Student: What surface does the binder cover on this target, the energy transducer TonB from an Acidobacteriota bacterium?

The target sequence is MKWHQESNTLSVVKFIAPLYPPIAAAARIEGNVIVELVIDSEGKVNSGSAVEGPILLRKASEEAAMRWEFSKSPRQVKERKSRLTFRYILIQPNSGKQDVKPVFKAPSLVEIRYALQEVQI

The starting binder, a 69-residue minibinder, is GKSFVEEFLELLKEYPKEVYEALLRILRLNFGLTDEQAKRTSLKIMRRGFKATPEEMKEIFKEVKKENQ

Folding the sequences together gives this model.
């Protein structure tokens, strides 16, 4: 029996990337939002709270994090904690469509990309 | 209809006041809006959950500038 592997098994079953808030992108706000999760034995996210990162990016990150699903606990642990990192970056407008798609970087990072556009005032 | 204060208090149930203050600062400093324009714009952005598209933001800015004439 492998006595350390079973207690740390959290695998992402379903993820949703947050929407890069367009007003934040227009203001050139980038950065990493760290969300602390509480996950139940069924892999459901019970809470997600941003503990670091730009203020205007936090709510989008929390809303997305609440929609993630994880593997069931192999030992039926009722409360598991984890951290997700949502990295928001602005990219050049001529990068092509695939450069604007979010990128999941296992085990716990999603990179959210937004093509720079000017908002006329 | 609801007043600005009533609508603002409803939005504070979903967003900390510091989110509103950060949004006001950006609207004033980065987009050159007046205090009143920034307040009205912030409500429109927050009611949309910060999901207003660039096109929708242009329309919001047009409306707010027109209302101030």
């Amino acid at each position: 029996m492998k006595w350390h592997q079973e207690s740390n098994t959290l695998s992402v079953v379903k993820f949703i990337a947050p929407l890069y808030p367009p007003i934040a992108a227009a203001a050139r706000i980038e950065g990493n939002v760290i969300v602390e999760l509480v996950i139940d034995s069924e892999g459901k996210v019970n809470s997600g709270s941003a503990v670091e990162g730009p203020i205007l990016l936090r709510k989008a990150s929390e809303e997305a994090a609440m929609r993630w699903e994880f593997s069931k606990s192999p030992r039926q642990v009722k409360e598991r904690k984890s951290r997700l990192t949502f990295r928001y970056i602005l990219i050049q407008p001529n990068s092509g469509k695939q450069d604007v798609k979010p990128v999941f970087k296992a085990p716990s990072l999603v990179e959210i990309r937004y093509a720079l556009q000017e908002v006329q005032i | 209809g609801k007043s600005f204060v009533e609508e603002f208090l409803e939005l504070l149930k979903e967003y900390p006041k510091e989110v509103y203050e950060a949004l006001l600062r950006i609207l004033r400093l980065n987009f050159g809006l007046t205090d009143e324009q920034a307040k009205r714009t912030s409500l429109k952005i927050m009611r949309r959950g910060f999901k207003a598209t660039p096109e929708e933001m242009k329309e919001i800015f047009k409306e707010v500038k027109k209302e101030n004439q």

Tutor: It covers a mostly hydrophobic patch. The target offers P22, I23, A26 and A27 on one helix and I55, L56 and K59 on another, with L19, I29, V119 and I121 around them. The binder meets these mainly with its second and fourth helices and the loop before the fourth. All structures and binding outcomes here come from computation, not measurement.

Student: What happens with F61→I, in the binder's fourth helix?

Tutor: Predicted affinity falls. The binder's F61 rests against target V119 and I121, whereas isoleucine only grazes I121. The shorter, branched side chain probably cannot reach as far as the ring.

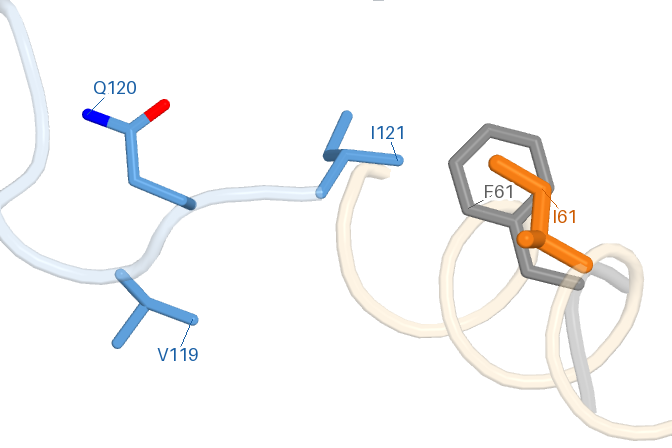
F61→I beside target V119, Q120 and I121, with the old side chain gray, the new one orange and target residues blue. Only one of the repeated predictions is pictured each time, with dashes for its possible hydrogen bonds; the text follows the consensus of the predictions, so the two can differ.

Student: And L23→S/M57→F, in the second and fourth helices?

Tutor: Predicted binding is reduced. In the parent, still the starting binder, L23 meets target I23, and M57 meets target P22 and I23. Neither replacement keeps a steady contact, and the binder sits differently. Serine offers little hydrophobic surface and phenylalanine may fit awkwardly, but their effects cannot be separated.

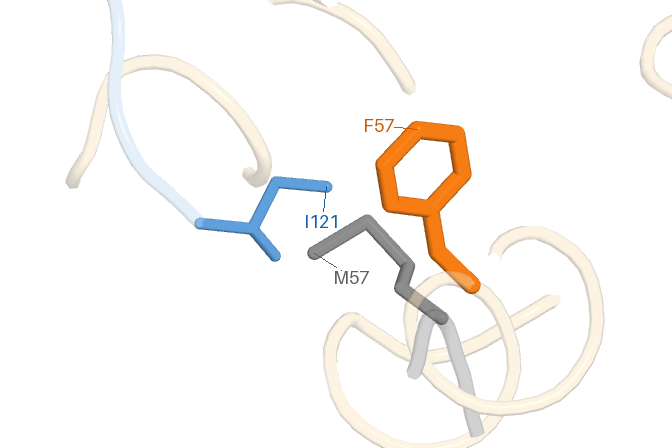
M57→F near target I121, with the parent laid onto the new pose.

Student: What about K44→R, in the third helix?

Tutor: Predicted binding is essentially unchanged. Neither side chain has a lasting contact with the target, and both are positively charged. The parent keeps its lysine.

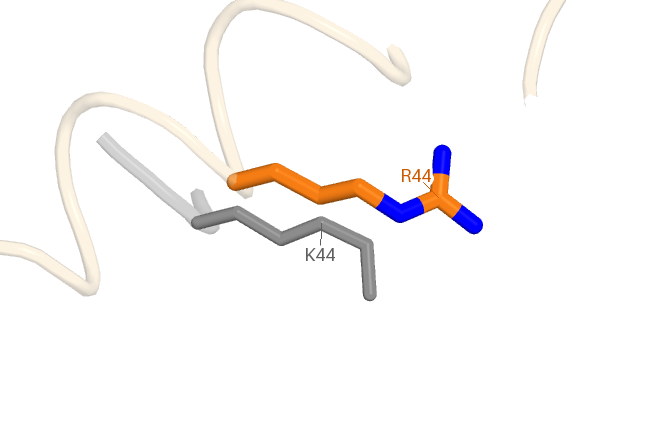
K44→R, with no target residue close enough to draw.

Student: How does Y20→F, in the second helix, fare?

Tutor: Predicted affinity rises, and this design becomes the parent. Neither ring holds a contact with the target, so the interface does not explain the gain. Removing the hydroxyl might suit the binder's own packing, but that is a guess.

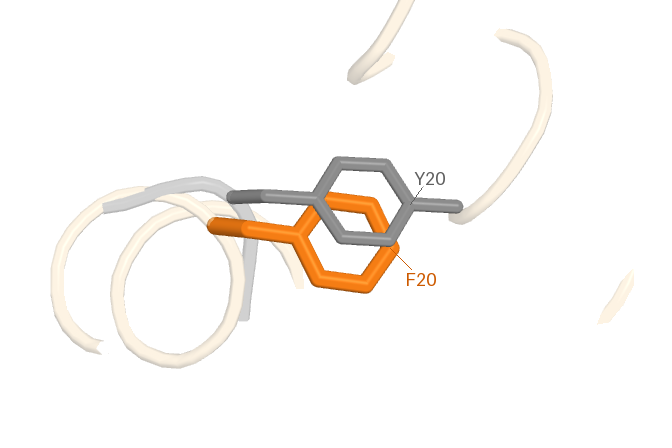
Y20→F, with no target residue within drawing distance.

Student: What does E18→Q/M57→Q do?

Tutor: The pair is predicted to be damaging. Binder E18 only brushes target I55, while Q18 lies against I55 and L56. Meanwhile, binder residue 57 leaves target P22 and I23 for I121, and the pose changes. A polar amide may suit that hydrophobic spot less well than methionine, though either mutation could be responsible.

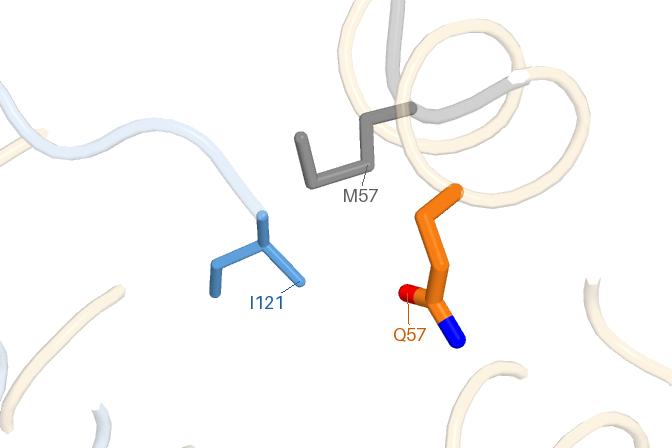
M57→Q near target I121, with the parent superimposed on the new pose.

Student: And L23→F/F61→Y?

Tutor: Predicted affinity is much lower. Binder L23 contacts target I23 and L56 in this parent, and binder F61 contacts target I121. Both positions lose their hold as the binder shifts. The added bulk at 23, the new hydroxyl at 61, or both may spoil the fit.

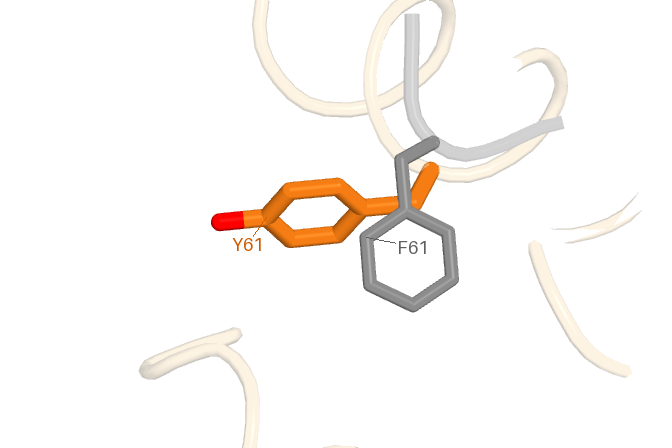
F61→Y, with the parent laid onto the new pose and no target residue close enough to draw.

Student: What about I45→P/P54→A, in the third and fourth helices?

Tutor: Predicted binding is greatly reduced. The binder's I45 normally leans on target I23, and its P54 skims target P22, Y114 and Q117. The new design cannot be placed reliably, so its contacts are unknown. Proline lacks the backbone NH that a helix uses for hydrogen bonding, making I45→P a plausible but unproven cause.

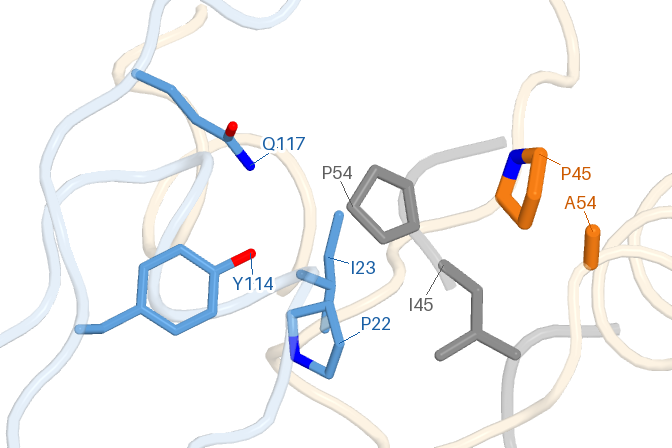
I45→P/P54→A laid onto the parent's pose, near target P22, I23, Y114 and Q117.

Student: How does A22→I/F61→E turn out?

Tutor: It is predicted to be severely damaging. In the parent, binder A22 sits against target I55 and L56, and binder F61 against target I121. Again, no trustworthy pose emerges. Branched isoleucine could crowd the first site, while glutamate replaces a hydrophobic ring with a charge at the second.

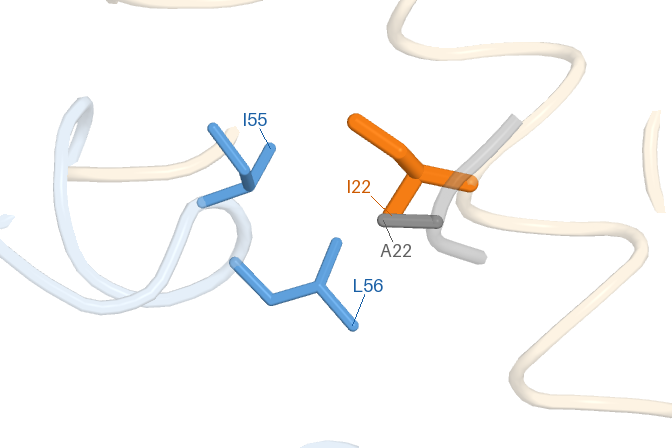
A22→I laid onto the parent's pose, beside target I55 and L56.

Student: What about I26→V/K51→Y, in the second helix and the loop before the fourth?

Tutor: Predicted affinity falls sharply. Binder I26 touches target A27, I29 and L56, whereas the smaller valine touches I23 and A27. Binder Y51 keeps the lysine's contact with target L19 and adds a hydrogen bond to target E63, and binder F31 gains target V119. New contacts evidently do not guarantee better predicted binding.

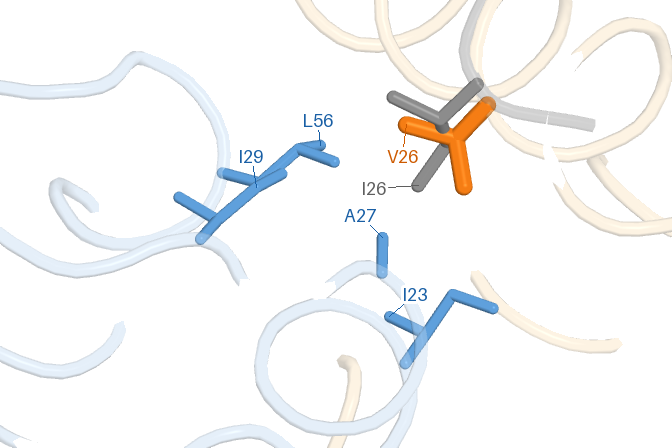
I26→V among target I23, A27, I29 and L56.

Student: And F31→M/M57→N?

Tutor: Predicted affinity is lower. The binder's F31, in its second helix, spans target I23, A26, A27 and I121, and its M57 covers target P22 and I23. Neither replacement stays in touch, and the pose changes. Trading a broad ring for a flexible chain and methionine for a short amide probably leaves this patch poorly covered.

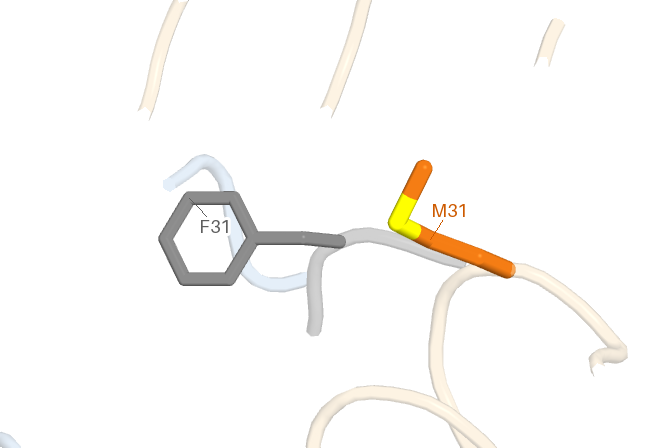
F31→M, with the parent laid onto the new pose and no target residue near enough to show.

Student: What happens with I26→V/K51→F?

Tutor: Predicted binding is strongly reduced. Binder V26 reaches target I23, A27 and L56 but misses I29. Binder residue 51 moves from target L19 to A60 and E63, and binder F50 loses target I23. This design and the tyrosine version share both the valine and an aromatic ring at 51, so they cannot tell us which matters.

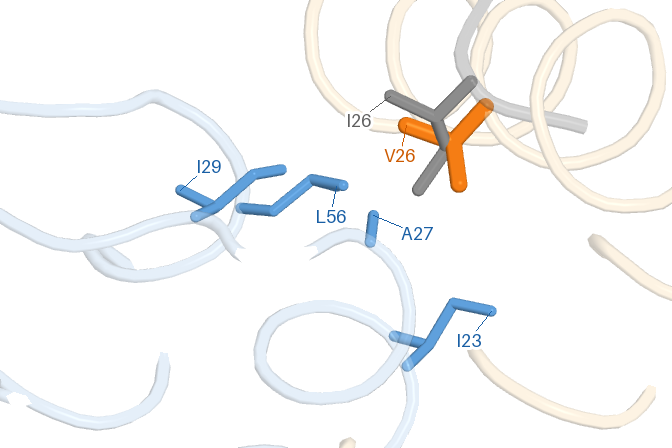
I26→V with target I23, A27, I29 and L56 around it.

Student: How about V19→S, in the second helix?

Tutor: It is predicted to be tolerated. Binder V19 rests on target I55, while serine only grazes target L56 in an altered pose. The valine's contact therefore seems dispensable, although the shift complicates the comparison. The parent keeps V19.

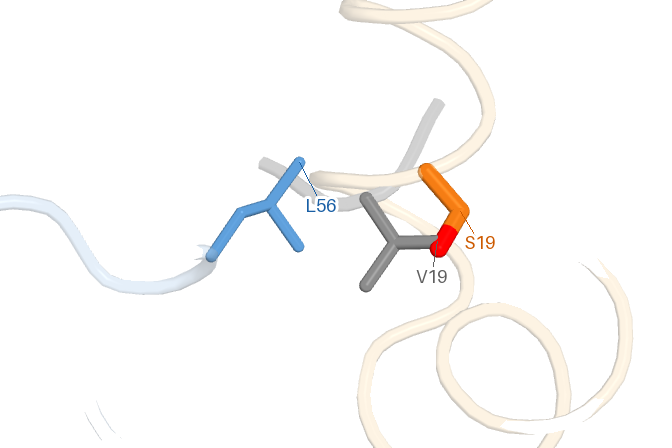
V19→S near target L56, with the parent superimposed on the new pose.

Student: And N30→K, farther along that helix?

Tutor: Predicted affinity stays about level. Both binder side chains hydrogen-bond to the backbone of target A27, and lysine also lies against that residue. Either can donate a hydrogen bond, which may explain the tolerance. N30 stays.

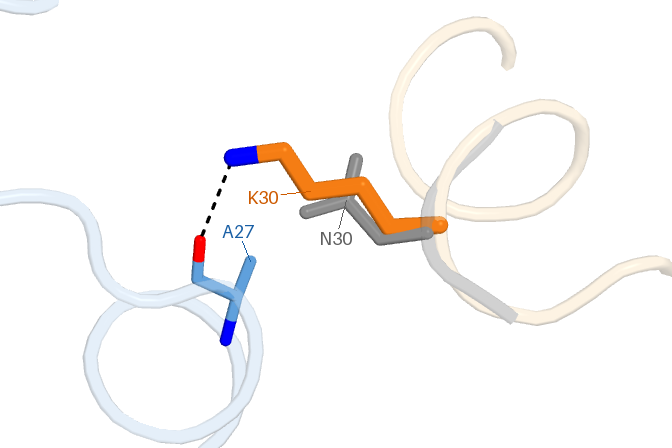
N30→K beside target A27.

Student: What does A52→M do, in the loop before the fourth helix?

Tutor: Predicted affinity falls. Methionine, like alanine, scarcely reaches target P22, and the neighboring binder K51 loses target L19. The larger side chain may disturb the loop while adding no useful packing.

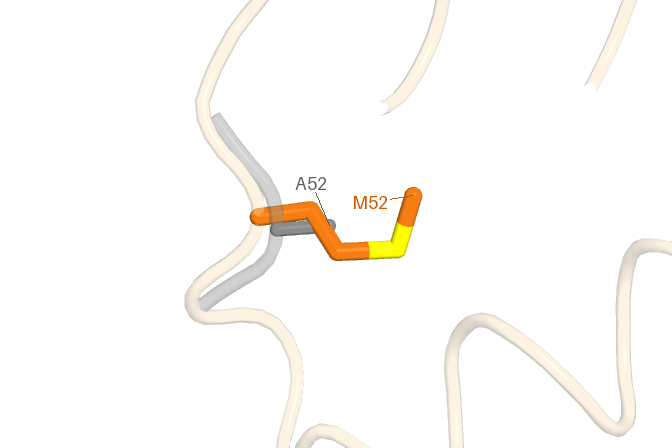
A52→M, with no target residue close enough to draw.

Student: And T53→W, next door?

Tutor: Predicted binding is about the same. Binder T53 has only a glancing contact with target P22, and tryptophan finds no steady partner, although the pose changes. A large ring seems to bring little unless it lands on the target, and it is not carried forward.

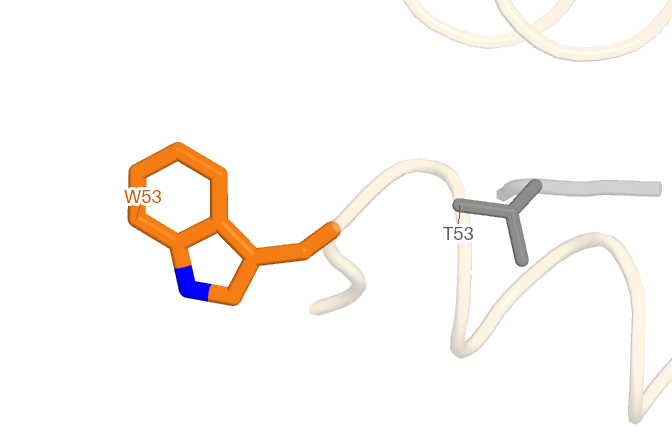
T53→W, with the parent laid onto the new pose and no target residue within drawing distance.

Student: What about A22→E/P54→R?

Tutor: The pair is predicted to be advantageous, and both mutations join Y20→F in the parent. Binder E22 keeps the alanine's contacts with target I55 and L56, presumably through the nonpolar part of its side chain. Binder P54 only skims target P22, Y114 and Q117, but R54 lies against E118 and Q120. Binder M57 and K58 also gain target I121. A long, positive side chain suits the acidic E118, though neither mutation is tested alone.

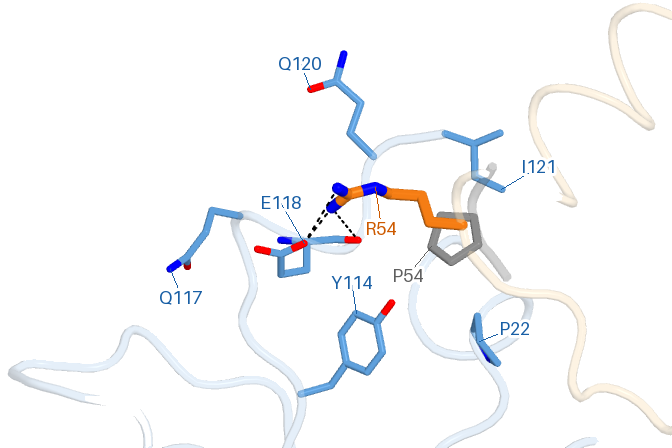
P54→R near target P22, Y114, Q117, E118, Q120 and I121.

Student: How does M57→L fare?

Tutor: Predicted binding is improved, so L57 enters the parent. Leucine meets the same target residues as methionine: P22, I23 and I121. Binder R54 gains target I121, while binder L23 loses target I23. Leucine is hydrophobic, less flexible than methionine and comfortable in a helix, so it may fit more snugly. The designs with phenylalanine, glutamine or asparagine here are consistent with a need for both the right shape and nonpolar character, but each carries another mutation.

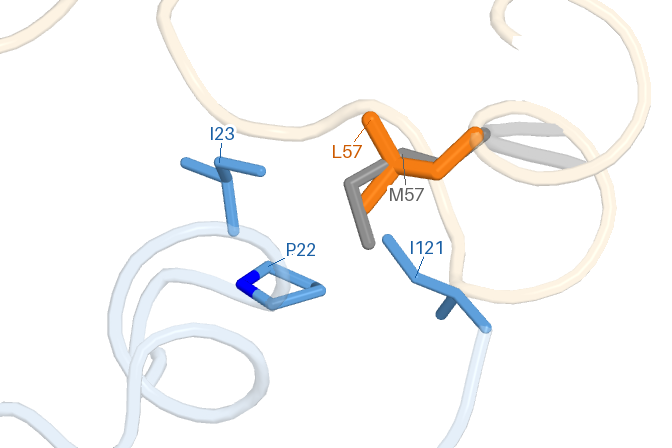
M57→L against target P22, I23 and I121.

Student: What about I26→V alone?

Tutor: Predicted affinity is roughly unchanged, and the parent keeps I26. Binder residue 26 trades target I29 for L56, and binder R54 loses the salt bridge it makes with target E118 in this parent. This points to the aromatic residues at 51 as the likelier cause of the earlier large drops, with the caveat that the parent has since changed.

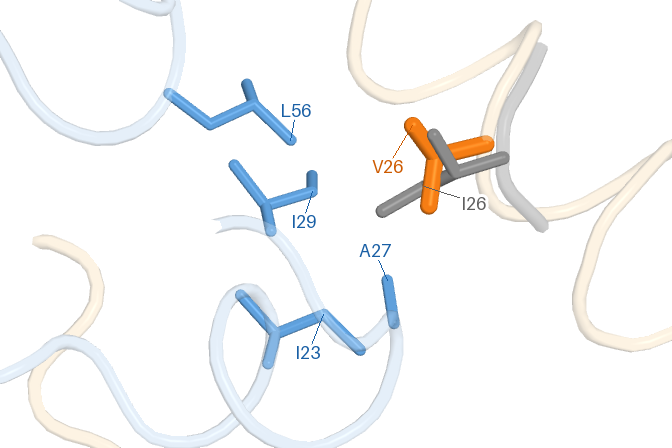
I26→V near target I23, A27, I29 and L56.

Student: And K58→M, in the fourth helix?

Tutor: Predicted affinity is lower. Binder K58 lies against target I121, whereas methionine meets V119. Binder F61 also gains target V119, binder K65 gains target I121, and binder R54 gains target Q117. However, R54 loses its packing and salt bridge with target E118 and its hydrogen bond to the Q120 backbone. Since I26→V loses the salt bridge at no clear cost, the wider rearrangement is the more plausible explanation.

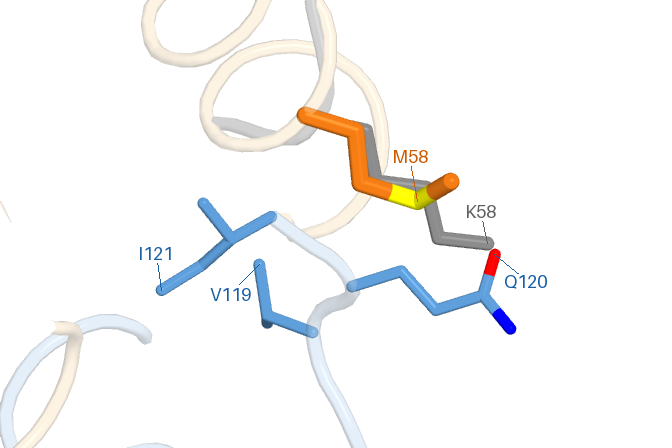
K58→M beside target V119, Q120 and I121.

Student: Which design is best overall?

Tutor: The one carrying Y20→F/A22→E/P54→R/M57→L. Its predicted affinity is much higher than the starting binder's, and its interface is modelled with confidence.

Its sequence is GKSFVEEFLELLKEYPKEVFEELLRILRLNFGLTDEQAKRTSLKIMRRGFKATREELKEIFKEVKKENQ

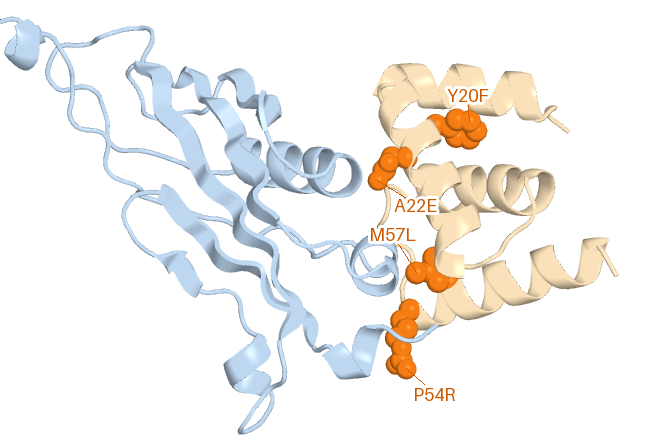
The whole final complex, with the target pale blue, the binder pale orange and side chains that differ from the start as orange spheres.

Student: So what does this target want from a binder?

Tutor: The predictions favor well-fitted hydrophobic side chains over the target's P22, I23, L56 and I121. The clearest cases on the binder are leucine at 57 and phenylalanine at 61. Binder F31, I45 and F50 also cover target I23, binder L23 and F50 meet target L56, and isoleucine or valine serves at binder position 26.

Around that center, they favor long polar side chains. Binder R54 forms a salt bridge with target E118 and hydrogen-bonds to the backbone of E118 and Q120, with its fellow mutation E22 lying against target I55 and L56. Lysine is preferred at binder position 58 and probably at 51, and asparagine or lysine at 30 can bond to the backbone of target A27. Phenylalanine is favored at binder position 20 for reasons the contacts do not reveal, while 19, 44 and 53 accept the replacements tried.

The predictions argue against isoleucine at binder position 61 and methionine at 52 or 58. Less certainly, because the evidence comes from paired mutations, they discourage aromatic rings at 51, proline at 45, and polar or ill-fitting side chains at 23, 31, 57 and 61.